# Reshaping a nanobody against a Bacillaceae UPF0102 protein

The starting design is a 117-residue nanobody (VHH) directed at the UPF0102 protein EDD72_12213 from Bacillaceae. All structures and binding outcomes here come from computation, not measurement. Residues are numbered sequentially along each chain, without an antibody numbering scheme.

Target sequence: MTIQRKILGKWGEEKAKEYLLSQGYVLIEENWRTRYGELDLIMLDQGTVVFIEVRTKSNLHYGKAIESIDQRKQHKLLLTAQAFLQSKKWWDRPIRFDMVSLDKIQGVYHIQHVKDIINY

Starting nanobody: QVQLQESGGGLVQPGGSLRLSCAASGSLLGFKILGWYRQAPGKQRELVAAIILIDVTKYADSVKGRFTISRDNAKNTVYLQMNSLKPEDTAVYYCTARRWSSTSNYWGQGTQVTVSS

Predicted complex (target, then binder):
Amino acid sequence: MTIQRKILGKWGEEKAKEYLLSQGYVLIEENWRTRYGELDLIMLDQGTVVFIEVRTKSNLHYGKAIESIDQRKQHKLLLTAQAFLQSKKWWDRPIRFDMVSLDKIQGVYHIQHVKDIINY
Amino acid sequence: QVQLQESGGGLVQPGGSLRLSCAASGSLLGFKILGWYRQAPGKQRELVAAIILIDVTKYADSVKGRFTISRDNAKNTVYLQMNSLKPEDTAVYYCTARRWSSTSNYWGQGTQVTVSS
């Protein structure tokens, strides 16, 4: 179970990365870790630093992205992003948190990209 | 779209204290920067204190050790505790907020702080 989860998660991260590269994003880092947590993908979208959460088998609904991340998990994500921005001294750059989900539907993988999931 | 409402200003003697509050109409978690600026007559608006991201704080040199910025996410409120007030702190104090993906700020209407004997 744990090993299979790691393989599926890494596959999902590779597919999300490939998709976003094809959309013109630029890779900065992947699997960036602190004691607070891990950032799956960190990329640039035309000057905006984008922190991407990757999910597989997600039933993501637009407008519910923030509700699908509990507040303690959201807080740890923000602390981890803060540590990354401190390491680059990128305090003034616009930043965004996105979700990319990969779902298999009728034998075909579908990618959903939800922008700005921590925007109220 | 976001409204910021300051309160807590007023007249205070030198050496006194005031606590400013800024109520936001939405969640504070949506903002990269939460802060206080001030503007005295004839001067440019200047930074007083800011919270960046979660807990990185910045202060103007002139207020370090006397002022403390904080927030209460449950109440969607940002505070500025001002101690050891000096006449030089007299100004209109503005609450400001900037969303994560934005380069522009929302501003409150301001609250007057007057430090006078």

The nanobody's CDR2 lies along a target helix. Its Ile54 rests on target His75, Leu78 and Leu79, Asp55 hydrogen-bonds to target Gln82, and Ile52, Leu53 and Val56 meet Trp91 in a nearby target loop. From CDR1, Ser27 touches target Tyr120 and Lys32 bonds to the backbone of target Trp91 and Arg93. In CDR3, Trp100 and Ser101 form backbone hydrogen bonds with Ile95 on a target strand.

Each variant is built on the baseline, the best design so far, and compared with it.

## Val56Leu

Val56Leu in CDR2 is predicted to strengthen binding. Valine sits against target Gln82 and Trp91. Leucine keeps both, reaches Gln86 and adds a backbone hydrogen bond with Gln82, while binder Lys58 settles against Trp91. The longer side chain probably spans the gap between helix and loop better. This variant becomes the baseline.

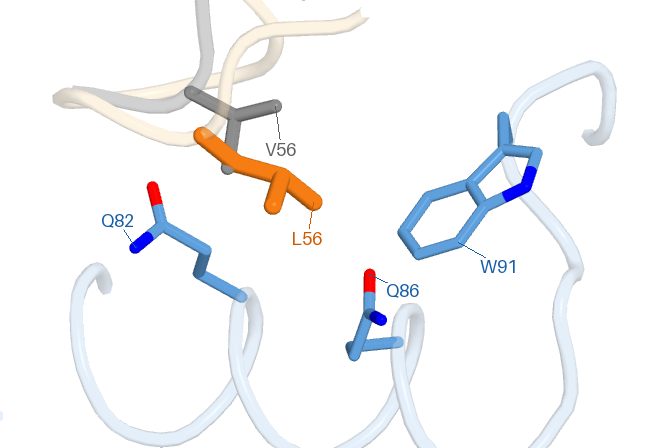
Val56Leu beside target Gln82, Gln86 and Trp91, with the old side chain gray, the new one orange and target residues blue. Only one of the repeated predictions is pictured each time, with dashes for its possible hydrogen bonds; the description keeps to bonds found in a majority of the models.

## Ile52Leu and Arg98Glu

Ile52Leu in CDR2 with Arg98Glu in CDR3 underperforms badly in silico. No reliable complex emerges. In the baseline, Ile52 leans on target Trp91, and Arg98 forms a salt bridge and a hydrogen bond with target Asp92. Glutamate would turn that attraction into repulsion, though the reshaped side chain at 52 may also contribute.

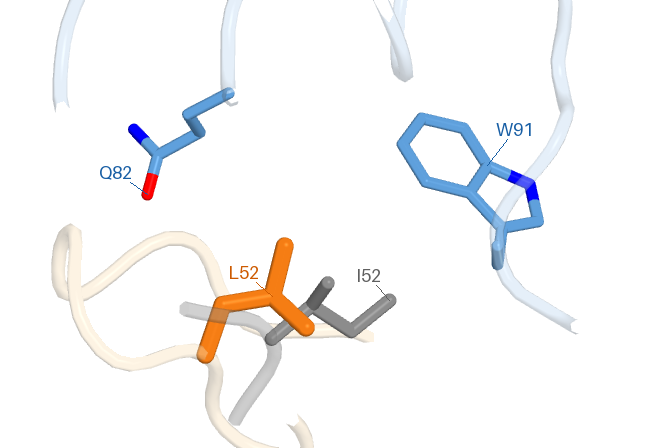
Ile52Leu near target Gln82 and Trp91, with the variant overlaid on the baseline pose.

## Asp55Gly

Asp55Gly is predicted to diminish binding sharply. Aspartate hydrogen-bonds to target Gln82 through both side chain and backbone, whereas glycine only grazes it. Neighbouring Leu56 loses its hold on Gln82 too. Removing a polar side chain and adding flexibility seems to loosen this whole stretch of CDR2.

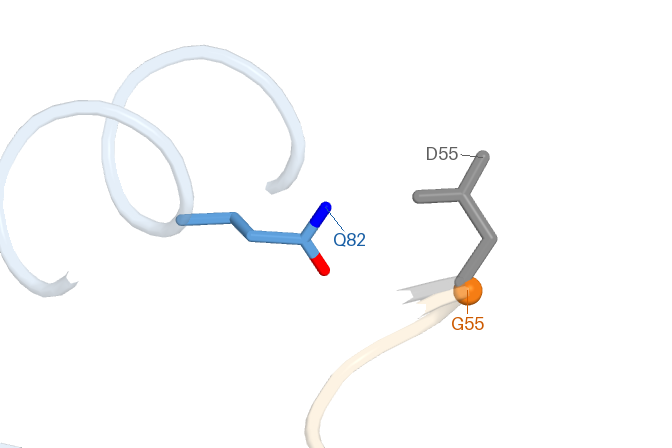
Asp55Gly next to target Gln82.

## Asp55Ser and Ser102Gly

Together, Asp55Ser and Ser102Gly are predicted to weaken binding. Serine preserves the hydrogen bonds from position 55 to target Gln82, but Leu56 loses its own. In CDR3, Gly102 gives up a faint touch on target Pro94. Keeping those bonds at 55 is not enough here, and either replacement could be responsible.

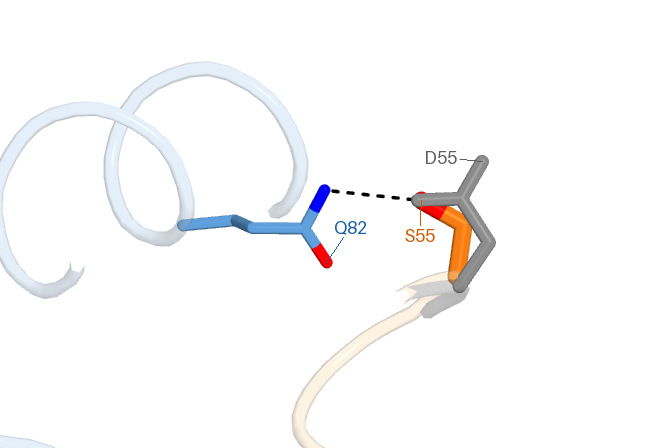
Asp55Ser next to target Gln82.

## Gly30Asp and Ser101Ile

The variant with Gly30Asp in CDR1 and Ser101Ile in CDR3 underperforms by a wide margin in silico. Its placement on the target is uncertain. Gly30 only brushes target Tyr120 in the baseline, as Ser101 does Pro94 and Ile95. Such light contacts do not explain the result, though larger side chains might distort either loop.

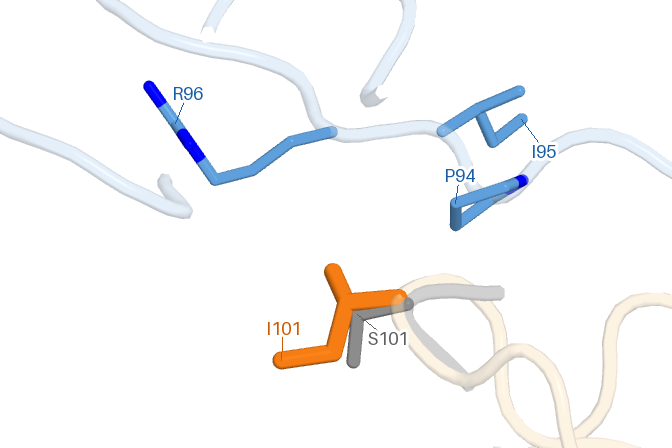
Ser101Ile beside target Pro94, Ile95 and Arg96.

## Leu53Lys and Arg98Lys

Leu53Lys with Arg98Lys is predicted to weaken binding severely, leaving no dependable pose. Leu53 nestles among target Ala81, Gln82 and Ile95, where a charge would probably be costly to bury. Lysine at 98 stays positive, but may not reproduce arginine's bonding to target Asp92.

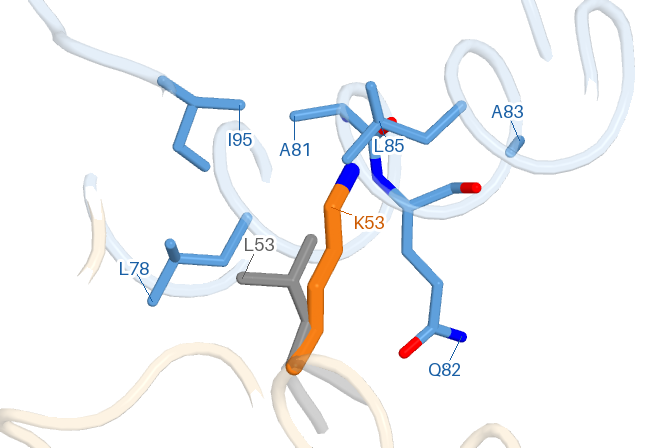
Leu53Lys among target Leu78, Ala81, Gln82, Leu85 and Ile95, overlaid on the baseline pose.

## Ile33Asp and Lys58Glu

Ile33Asp in CDR1 and Lys58Glu in CDR2 are together predicted to diminish binding greatly. The model finds no convincing arrangement. Ile33 lies at the edge of target Trp91 and Asp92, and Lys58 rests on Trp91. Both replacements bring negative charge toward an aromatic ring and an acidic residue, a likely mismatch.

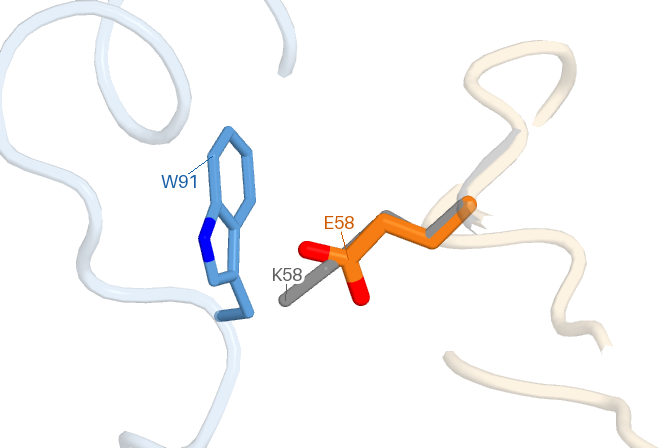
Lys58Glu near target Trp91, overlaid on the baseline pose.

## Ile54Ala and Leu56Lys

Combining Ile54Ala with Leu56Lys gives a variant that strongly underperforms in silico and has no trustworthy pose. Alanine would strip away most of the side chain covering target His75, Leu78 and Leu79, while lysine puts a charge where leucine meets target Trp91. Either could undermine CDR2's seat on the helix.

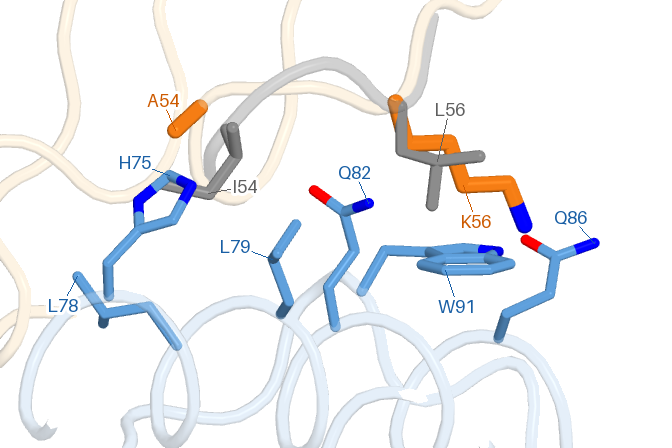
Ile54Ala and Leu56Lys facing target His75, Leu78, Leu79, Gln82, Gln86 and Trp91, overlaid on the baseline pose.

## Leu53Ala and Leu56Glu

Leu53Ala with Leu56Glu is predicted to weaken binding. The nanobody shifts: Ala53 touches target Trp91 instead of Ala81, Gln82 and Ile95, and Glu56 moves its backbone hydrogen bond from target Gln82 to Gln86. Binder Ile54 slips off Leu78 and Gln82. New contacts from binder Leu29 to target His75 and Leu79 apparently do not compensate.

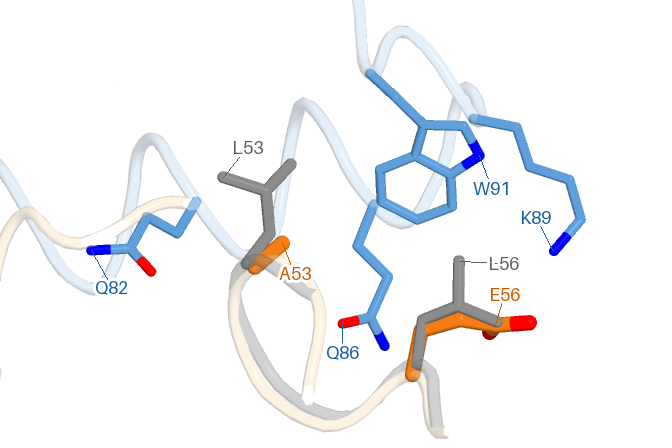
Leu53Ala and Leu56Glu near target Gln82, Gln86, Lys89 and Trp91, with the old binder overlaid on the new pose.

## Leu53Ala and Leu56Val

Paired with Leu56Val, Leu53Ala is predicted to weaken binding drastically. No credible pose remains. Valine has already fared worse than leucine at 56, and alanine would leave space beside target Ala81 and Ile95. Shrinking both probably removes too much packing, although the contacts do not show why the glutamate pairing suffers less.

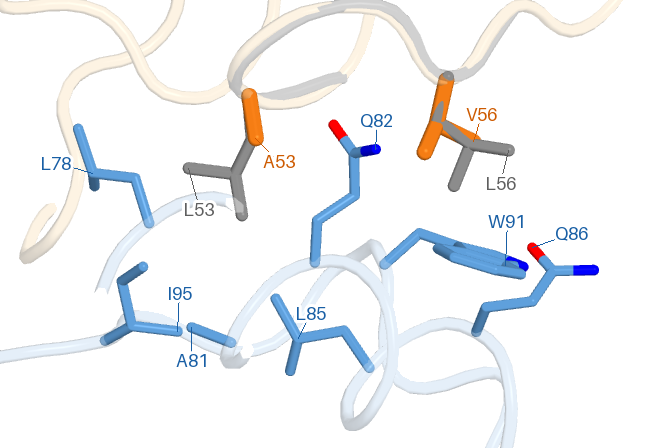
Leu53Ala and Leu56Val near target Ala81, Gln82, Gln86, Trp91 and Ile95, overlaid on the baseline pose.

## Ile54Val and Trp100Met

Ile54Val with Trp100Met is predicted to boost binding. Val54 keeps target Leu78, Leu79 and the backbone bond with Gln82, but lets go of His75. Met100 retains target Leu78, Ile95 and Phe97 and the backbone bond with Ile95, without reaching Ile118 or Tyr120 as tryptophan does.

The contacts shrink, so they do not account for the gain. Smaller nonpolar side chains may fit more easily around target Leu78, but neither replacement is tested alone. Both enter the baseline.

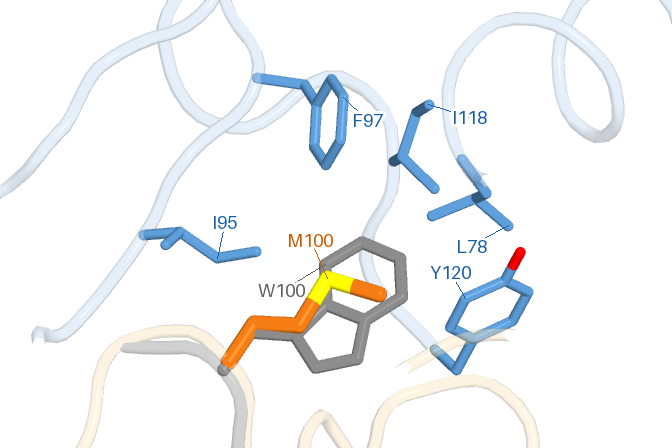
Trp100Met among target Leu78, Ile95, Phe97, Ile118 and Tyr120.

## Ser101Thr

Ser101Thr leaves predicted binding about the same. Serine's backbone hydrogen bond with target Ile95 gives way to threonine's packing against Arg96. The exchange appears even, and the baseline keeps serine.

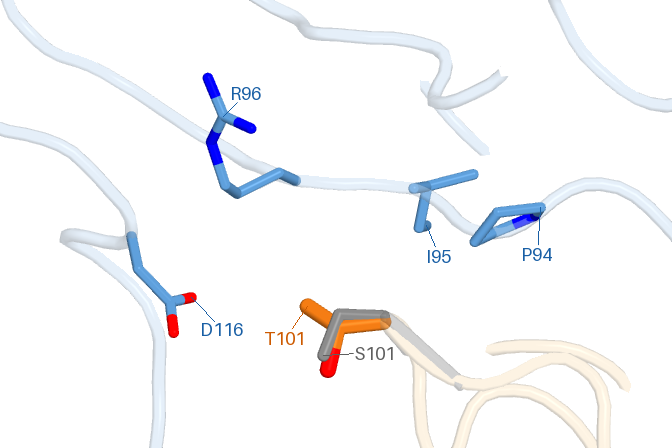
Ser101Thr beside target Pro94, Ile95, Arg96 and Asp116.

## Leu56Phe and Arg98His

Leu56Phe with Arg98His underperforms in silico. Phenylalanine maintains leucine's contacts with target Gln82, Gln86 and Trp91. Histidine, shorter than arginine and usually neutral, loses the salt bridge to target Asp92, and binder Thr103 leaves Pro94. This points to position 98, without isolating it.

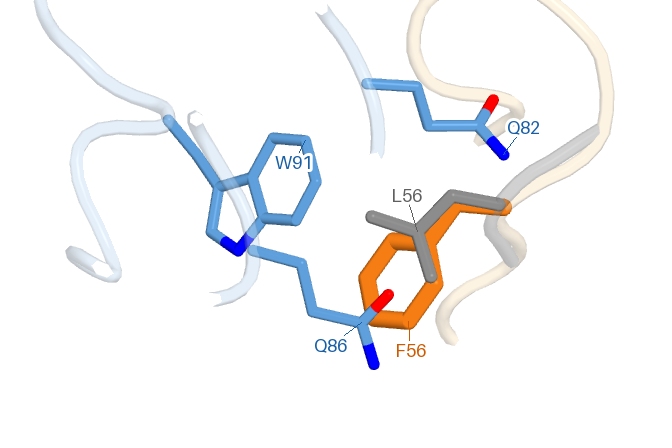
Leu56Phe against target Gln82, Gln86 and Trp91.

## Lys32Gln and Lys58Ile

Lys32Gln with Lys58Ile is predicted to strengthen binding. Glutamine keeps lysine's hydrogen bonds to the backbone of target Trp91 and Arg93 and adds Ile95. Its amide can both donate and accept, which suits exposed backbone. Ile58 takes over the contact with Trp91, offering the ring an uncharged surface.

Elsewhere, binder Ser101 bonds to target Asp116 and Val54 reaches His75, while Met100 loses its backbone bond with Ile95. The credit belongs to the pair, and both are carried forward.

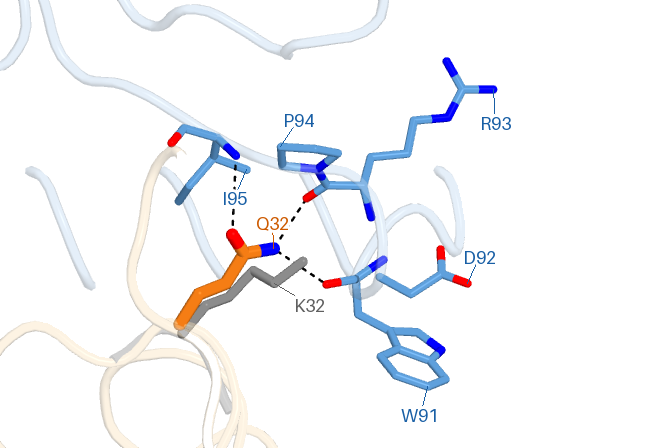
Lys32Gln beside the target stretch from Trp91 to Ile95.

## Leu56Tyr

Leu56Tyr performs on a par with the baseline in silico. Tyrosine holds target Gln82 and Gln86 and picks up Trp91, which leucine no longer contacts in this baseline. There seems to be room for a ring but no clear reward, so leucine stays.

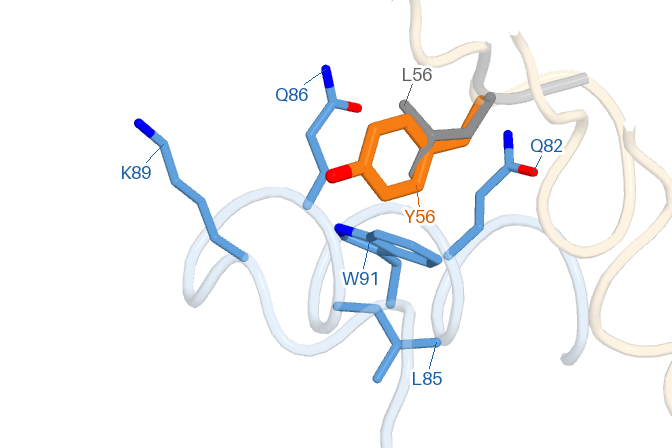
Leu56Tyr near target Gln82, Leu85, Gln86, Lys89 and Trp91.

## Gln32Lys and Leu56Gly

Gln32Lys with Leu56Gly is predicted to diminish binding. Lysine lacks glutamine's hydrogen bond to target Ile95. Glycine keeps the backbone bond with target Gln82 but has no side chain to lay against Gln82 and Gln86. Binder Ser101 also releases Ile95 and Asp116, although Met100 regains its bond with Ile95. Both replacements may contribute.

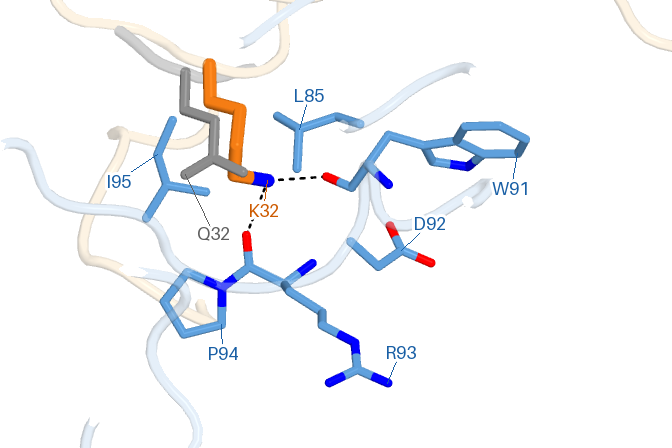
Gln32Lys beside target Leu85 and the stretch from Trp91 to Ile95.

## Ile52Arg and Leu53Phe

Ile52Arg with Leu53Phe underperforms heavily in silico. Where isoleucine simply rests on target Trp91, arginine also bonds to the backbone of Trp90, Trp91 and Arg93. Phe53 trades target Ala81 for Leu78 and Leu85. Meanwhile, binder Gln32 loses its hydrogen bonds to Trp91, Arg93 and Ile95, suggesting that the larger residues crowd it out.

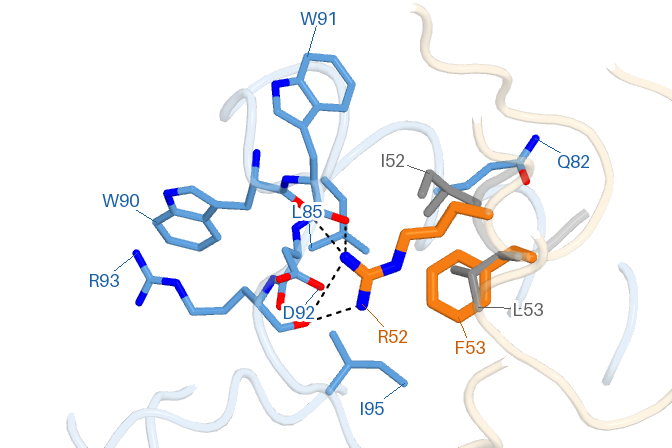
Ile52Arg and Leu53Phe near target Gln82, Leu85, Trp90, Trp91, Arg93 and Ile95.

## Gly30Tyr and Leu53Phe

Gly30Tyr with Leu53Phe is predicted to weaken binding substantially. Tyr30 meets target Tyr120, while binder Leu29 loses that contact. Phe53 adds target Leu78 and Leu85 to leucine's partners, and binder Arg98 and Met100 gain hydrogen bonds, but Gln32 again detaches from the backbone of Trp91 and Arg93. Since both Phe53 variants show this loss, the ring is a plausible cause.

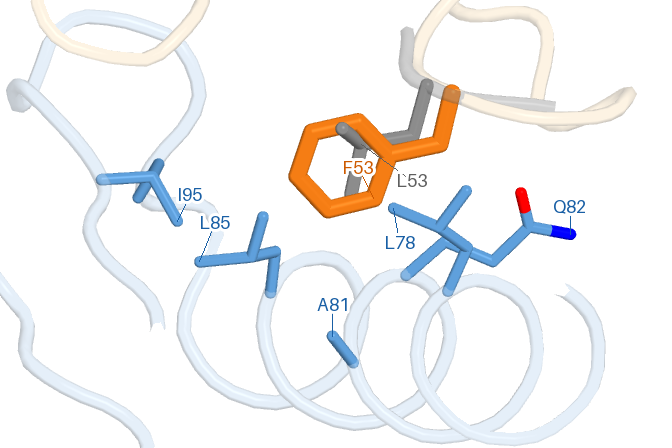
Leu53Phe among target Leu78, Ala81, Gln82, Leu85 and Ile95.

## The resulting design

The best design carries Lys32Gln, Ile54Val, Val56Leu, Lys58Ile and Trp100Met. It far outperforms the start in silico, with a confidently modelled interface.

Final nanobody: QVQLQESGGGLVQPGGSLRLSCAASGSLLGFQILGWYRQAPGKQRELVAAIILVDLTIYADSVKGRFTISRDNAKNTVYLQMNSLKPEDTAVYYCTARRMSSTSNYWGQGTQVTVSS

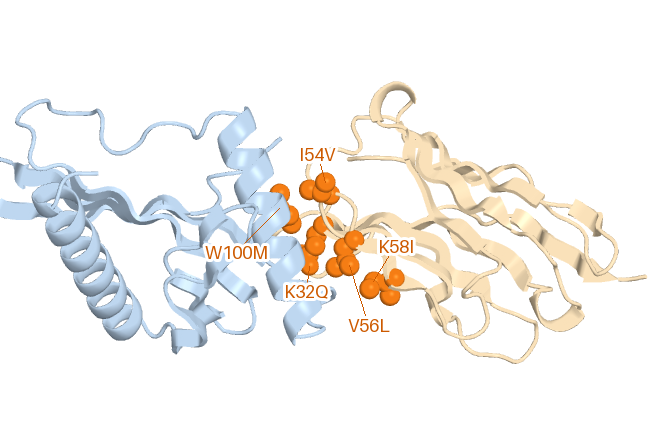
The final complex, with the target pale blue, the binder pale orange and side chains that differ from the start as orange spheres.

## What this target wants from a binder

Along the target helix, the predictions favor moderately sized nonpolar side chains in CDR2: Leu53 between Ala81 and Ile95, Val54 over His75, Leu78 and Leu79, and leucine or tyrosine at 56 against Gln82 and Gln86. Between them, binder Asp55 supplies hydrogen bonds to target Gln82.

At the target loop, they favor surrounding Trp91 with aliphatic residues, namely binder Ile33, Ile52, Ile58 and framework Leu47. The exposed backbone there is well served by binder Gln32, with Arg98 beside target Asp92. On the target strands, binder Met100 covers Ile95 and Phe97, and serine or threonine suits position 101.

The predictions disfavor glycine at 55. With less certainty, because these replacements come in pairs, they also disfavor changing the size of Leu53, trimming 54 or 56 to alanine or glycine, placing charges at 52, 53 or 56, putting acids near target Trp91 and Asp92, enlarging Gly30 and replacing Arg98. Extra contacts are a poor trade in these models when they come at the expense of hydrogen bonds to the target loop.